# Mutational analysis of a nanobody designed against an MbcA/ParS/Xre antitoxin

The target was an MbcA/ParS/Xre antitoxin family protein from Pseudomonadaceae.

Target sequence: MPESGVAEHLEQVEALAIEVFGSRATALAWLASPNFALDGRTPHSLCTTILGALQVRRLLRSIEYGGVL

Starting nanobody (VHH), numbered sequentially along the chain: QVQLQESGGGLVQAGDSLRLSCAASGRTSGIIESGWFRQAPGKEREFVAGISASGGSIHYADFVKGRFTISRDNVKNTVYLQMNSLKPEDTAVYYCAAESREYVGGELTVPMYWGQGTQVTVSS

All structures and changes in binding were computational predictions, not laboratory measurements.

## 1. G50A + E99G

According to the structural model, G50A + E99G decreased binding relative to the starting design, the first incumbent. The mutations added a methyl group in CDR2 and removed an acidic side chain from CDR3. Neither nanobody could be placed reliably on the target, so contacts could not explain the difference.

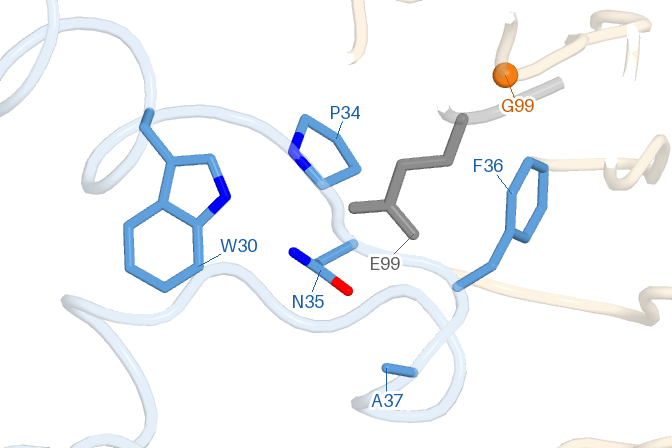
E99G near target W30, P34, N35 and F36, with the old side chain in gray, the new in orange and target residues in blue. These views use one predicted model apiece and draw its polar contacts as dashes; only those that persist from model to model count as bonds in the text.

## 2. G50Y + V110K

The predicted effect of G50Y + V110K was unfavorable for binding. A large aromatic ring replaced the CDR2 glycine, and a flexible cation replaced a compact hydrophobic residue in CDR3. The binding geometry stayed uncertain, and neither mutation could be blamed individually.

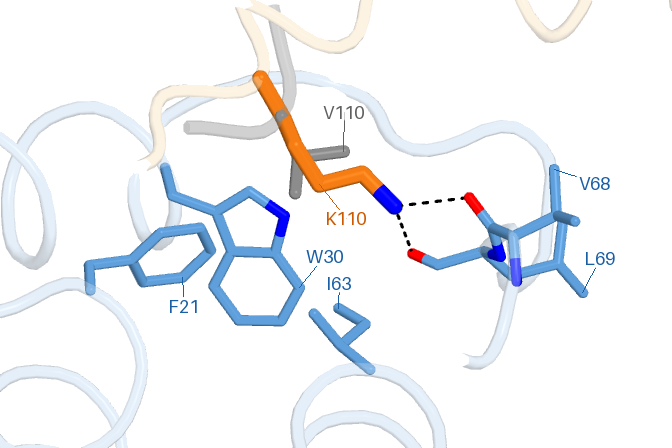
V110K with target F21, W30, I63 and L69.

## 3. G50T + V110Y

With G50T + V110Y in place, modelled binding was weaker than for the incumbent. The same two positions now carried a small branched alcohol and a phenol. Both gained bulk and a hydroxyl group, but no dependable interface emerged.

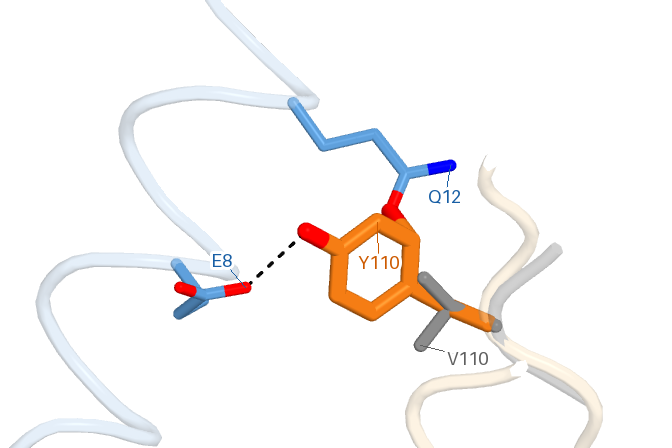
V110Y with target E8 and Q12, the old binder superimposed on the new pose.

## 4. A97Y

The complex bearing A97Y was predicted to be looser than the incumbent's. The mutation greatly enlarged a side chain at the base of CDR3. Crowding there was conceivable, although the structures were too uncertain to show it.

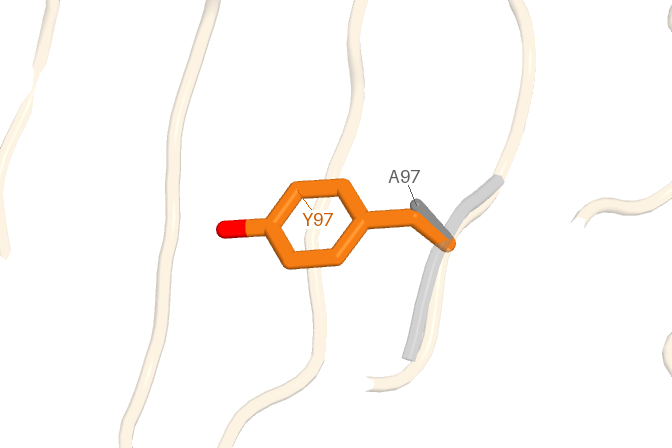
A97Y, with the old binder superimposed on the new pose and no target residue near enough to draw.

## 5. S34N + E99Y

The model indicated that S34N + E99Y reduced binding. CDR1 exchanged a hydroxyl for an amide, while CDR3 exchanged an acid for an aromatic ring. As in the first candidate, a pair of mutations that removed the charge at binder position 99 left the orientation unresolved.

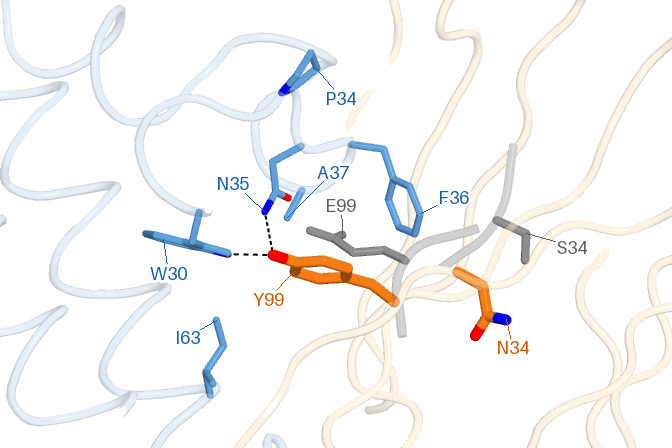
S34N + E99Y with target W30, P34, N35, F36 and I63.

## 6. G35S

G35S was computed to be unfavorable for binding. Serine added a small polar group at the end of CDR1, where glycine had allowed more backbone freedom. No trustworthy contacts were available to explain the result, and the starting design remained the incumbent.

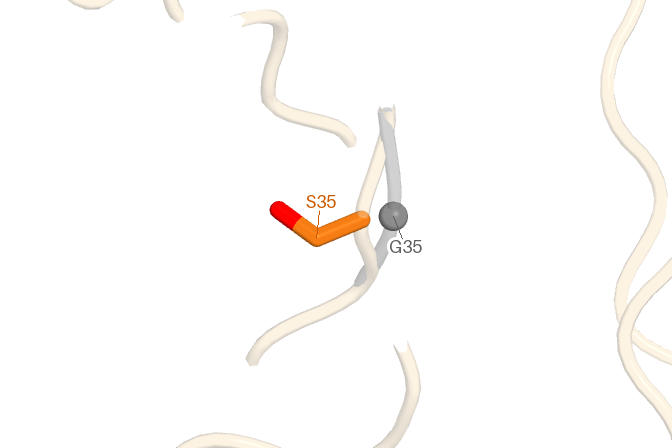
G35S, with the old binder overlaid on the new pose and no target residue within drawing range.

## 7. E99Q + T109S

With E99Q + T109S in CDR3, predicted binding was far stronger than for the incumbent, and both mutations were carried forward. The nanobody now adopted a defined position. Its Q99 lay against target N35, F36 and L69 and formed a hydrogen bond to the F36 backbone, whereas its S109 only grazed target T26.

Glutamine has nearly the shape of glutamate, but it is neutral, cheaper to bury beside an aromatic ring and able to donate hydrogen bonds. Chemistry and contacts therefore suggested a role for binder Q99, although neither mutation was tested alone and the gain belonged to the pair.

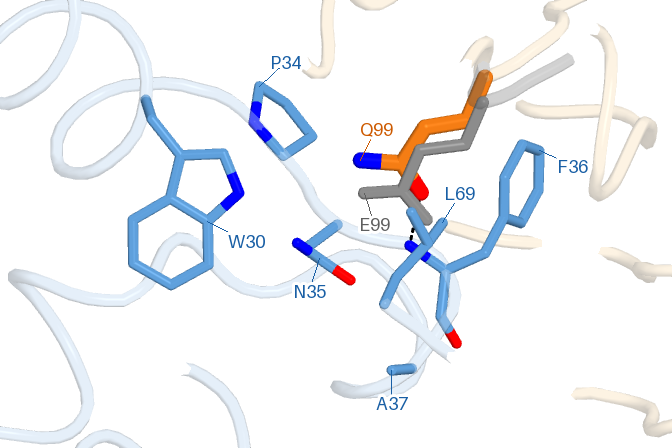
E99Q with target P34, N35, F36 and L69.

## 8. M112Y

The complex carrying M112Y was expected to be far looser than that of the new incumbent. Binder M112, in CDR3, had rested against P34 and F36 in a target loop. With tyrosine, the nanobody could no longer be positioned reliably. A flexible methionine can mold itself around two rings, and the rigid, broader phenol probably could not.

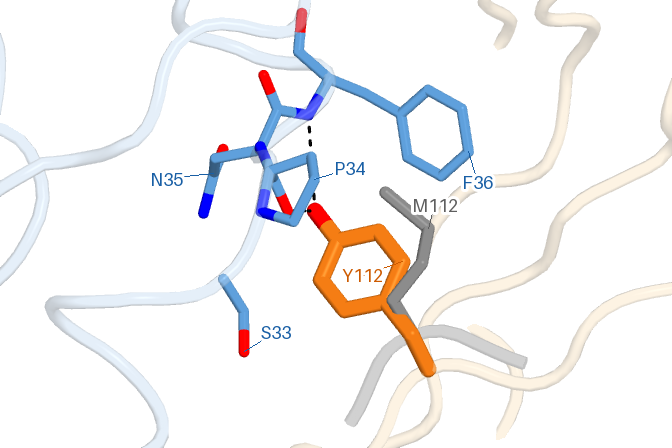
M112Y with target S33, P34, N35 and F36.

## 9. I32L

In the structural model, I32L left binding essentially unaffected, and it was not retained. This CDR1 residue contacted target L69 both as isoleucine and as leucine. The two isomers offer similar hydrophobic surface, and the contact appeared indifferent to where the side chain branched.

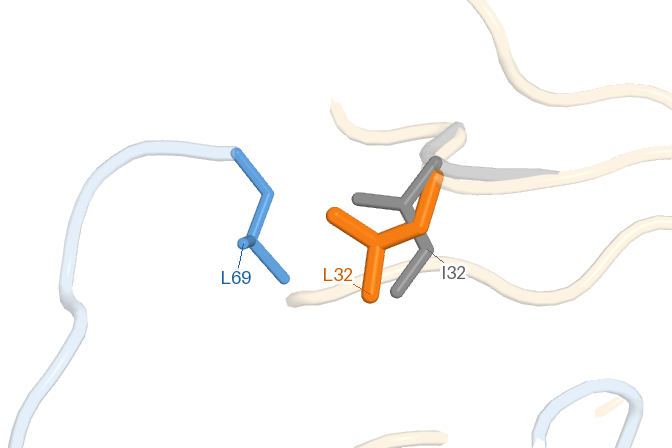
I32L beside target L69.

## 10. S34P

The computed effect of S34P was strongly unfavorable for binding. Binder S34 had made only marginal contact with target F36, yet the candidate had no well-defined binding mode. So slight a contact hardly explained the loss. Proline restricts the backbone and removes its amide hydrogen, so it may have distorted CDR1.

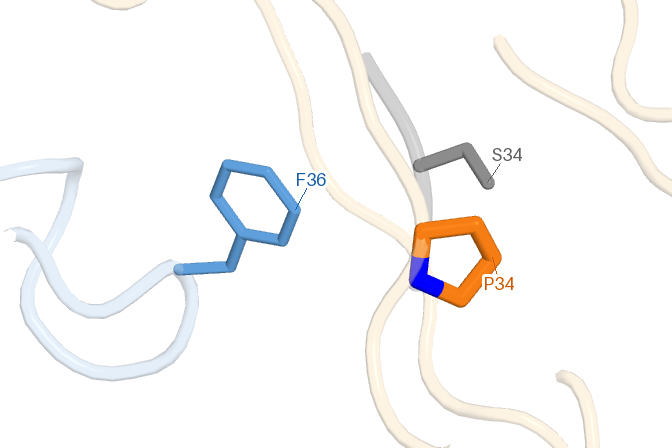
Binder S34P beside target F36.

## 11. L108Q

With L108Q in place, predicted binding was weaker than for the incumbent. Glutamine at this CDR3 position still lay against target F21, as leucine had, but a hydrogen bond elsewhere, from binder H59 to target D39, disappeared. The polar amide was probably a poorer partner for the phenyl ring, and the missing bond suggested that the effect had spread across the interface.

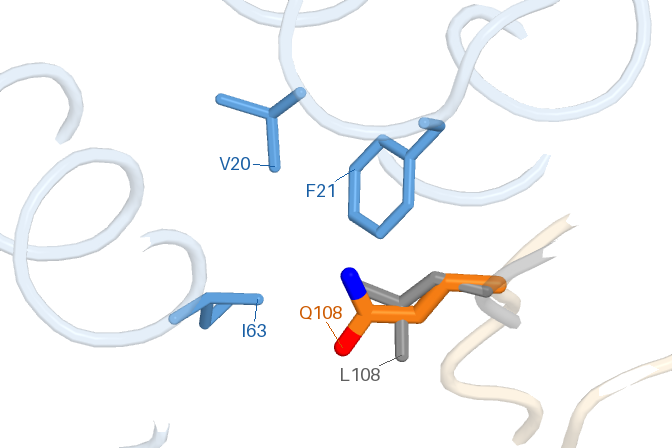
L108Q with target V20, F21 and I63.

## 12. Q99L + R101H

The nanobody bearing Q99L + R101H was predicted to form a much looser complex. In the incumbent, these CDR3 residues both made hydrogen bonds to the target backbone, Q99 at F36 and R101 at I63. The candidate lacked a credible placement. Leucine's side chain cannot form hydrogen bonds and histidine has less reach than arginine, so either mutation or both could have been responsible.

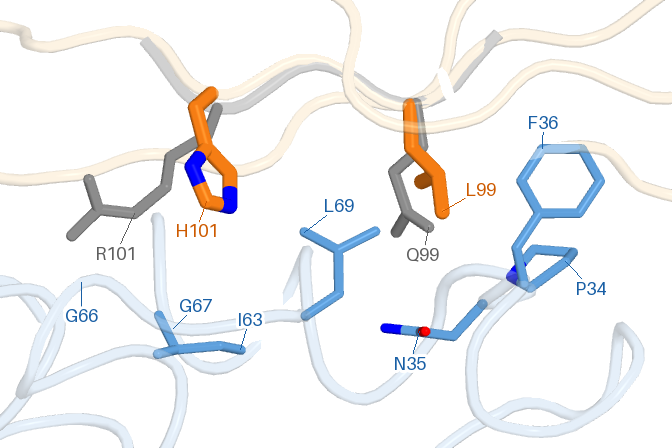
Q99L + R101H overlaid on the earlier design's pose, with target N35, F36, I63 and G66.

## 13. G50T + V110I

According to the model, G50T + V110I decreased binding. Binder T50 packed against target F36, which glycine had scarcely reached, and binder I110 kept valine's contacts with target F21, W30 and I63. The contacts thus did not account for the decline. One or both larger side chains may have strained an already close fit.

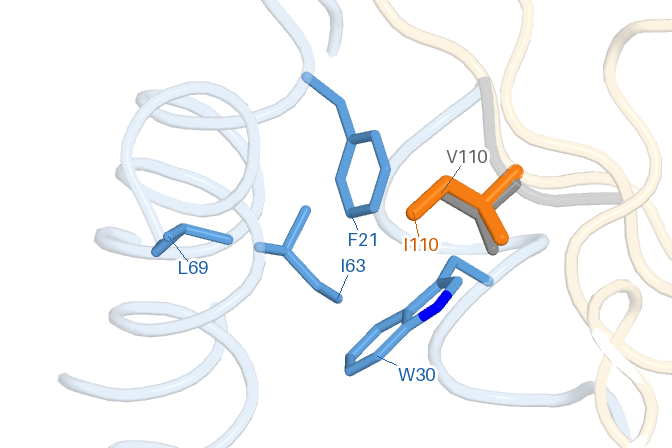
V110I with target F21, W30, I63 and L69.

## 14. A98L + V110G

A98L + V110G was predicted to be highly unfavorable for binding. In the incumbent's CDR3, A98 had just brushed target F36, while V110 sat against target F21, W30 and I63. After mutation the arrangement of the complex became uncertain. Glycine removed the side chain covering that hydrophobic patch, and leucine added bulk that might not have fitted, but their effects could not be separated.

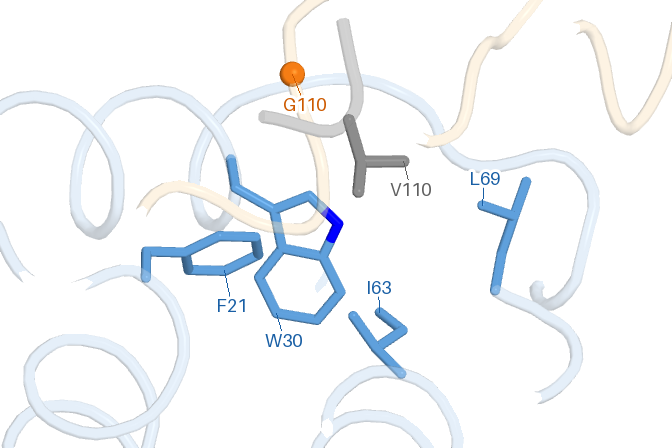
V110G overlaid on the earlier design's pose, with target F21, W30, I63 and L69.

## 15. V110L

With V110L alone, modelled binding was far weaker than for the incumbent. Valine's packing against target F21, W30 and I63 gave way to an unresolved interface. Because leucine is also hydrophobic, the loss pointed to shape: it is longer than valine and branches farther from the backbone. Isoleucine, branched at the β-carbon like valine, had preserved these contacts, albeit in a candidate that also fell short.

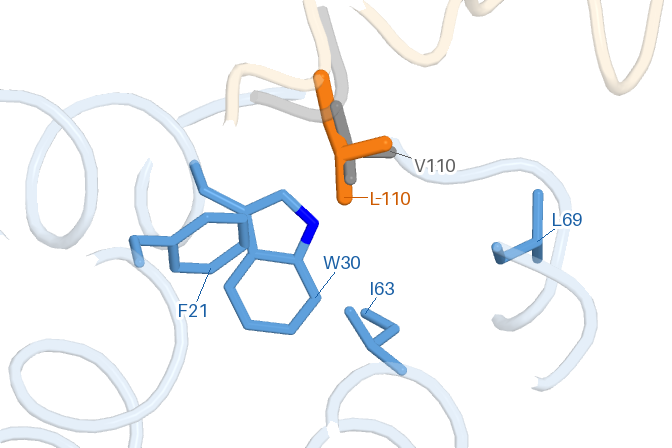
V110L with target F21, W30, I63 and L69.

## 16. R101L

The R101L complex was expected to be much looser than the incumbent's. Binder R101 had formed a hydrogen bond to the backbone of target I63, and with leucine no reliable orientation was found. I63 lies near the end of a helix, where exposed carbonyls can accept bonds from a long, positively charged donor. A need for that chemistry would also fit the earlier histidine-containing candidate.

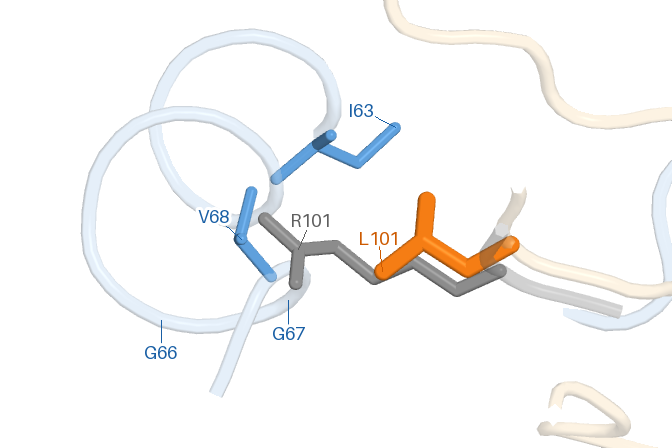
R101L with target I63, G66, G67 and V68.

## 17. L108F + V110F

The model indicated that L108F + V110F sharply decreased binding. Both binder residues had contacted target F21, with V110 also meeting target W30 and I63, but the candidate could not be seated with any certainty. Although aromatic rings can pair well with an aromatic surface, the added volume probably exceeded the room available at one or both positions.

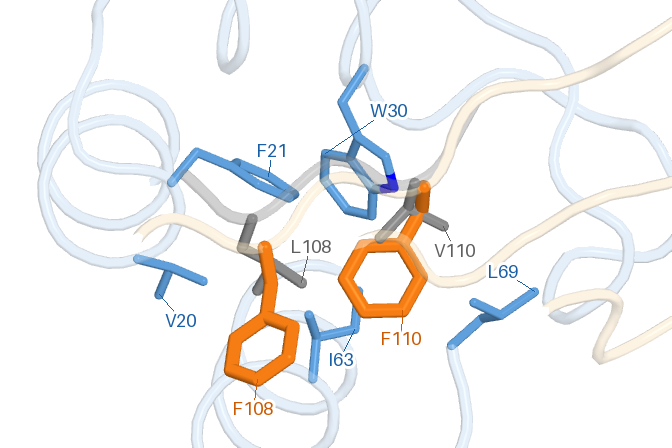
L108F + V110F overlaid on the earlier design's pose, with target V20, F21, W30 and I63.

## 18. E107K

The predicted effect of E107K was favorable for binding, and this candidate became the incumbent. The CDR3 glutamate had only skimmed target F21, G22, S23 and T26. Lysine settled against target G22 and formed a hydrogen bond to its backbone, while binder L108 gained contact with target I63.

Lysine's side chain, unlike glutamate's, can donate a hydrogen bond to a backbone carbonyl, and glycine leaves the backbone accessible. The gain plausibly came from this attachment and the closer seating of the neighboring leucine, since no salt bridge appeared.

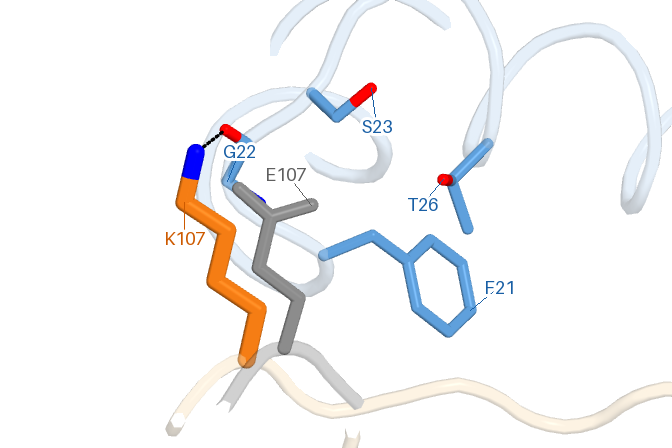
E107K with target F21, G22, S23 and T26.

## The final design and the target's preferences

The best design was E99Q + T109S + E107K, with all three mutations in CDR3. It was predicted to bind far better than the starting nanobody, although confidence in its interface was only moderate.

Final sequence: QVQLQESGGGLVQAGDSLRLSCAASGRTSGIIESGWFRQAPGKEREFVAGISASGGSIHYADFVKGRFTISRDNVKNTVYLQMNSLKPEDTAVYYCAAQSREYVGGKLSVPMYWGQGTQVTVSS

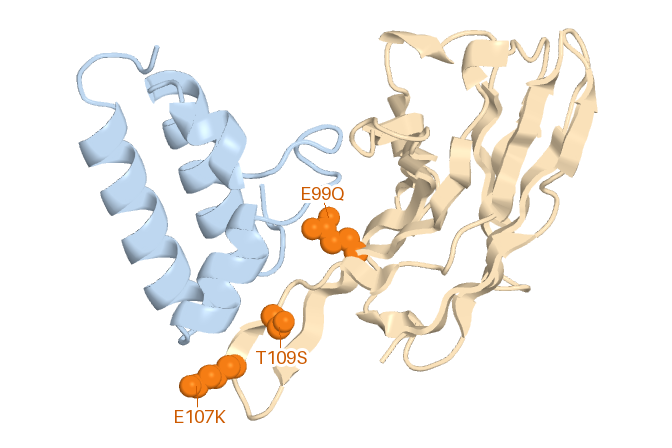
The final complex, with the target in pale blue, the binder in pale orange and the side chains changed by E99Q + T109S + E107K as orange spheres.

The predictions favored a binder that covered two hydrophobic areas. The first centered on target F36, which was surrounded by binder E33, A97, Q99 and M112 and the framework residues F37 and F47. Binder F37, M112 and W114 also covered target P34. Flexible methionine was strongly preferred to tyrosine at position 112. The second area, formed by the target's helical residues F21, W30 and I63, was best matched by a compact valine at binder position 110 and a nonpolar leucine at 108.

Around this packing, the predictions favored long hydrogen-bond donors able to reach the target backbone: binder Q99 to target F36, R101 to I63, and K107 to G22. Binder H59 added a bond to target D39. The separate value of binder S109 remained unknown, and position 32 accepted either isoleucine or leucine.

The mutations to avoid, on these predictions, were those that enlarged binder V110, made L108 polar, replaced R101 with a shorter or nonpolar residue, or put proline at position 34. No candidate that added bulk at binder position 50 improved, though that change was never isolated. Overall, the modelled target favored closely fitting aliphatic side chains and backbone-directed hydrogen bonds over additional hydrophobic bulk.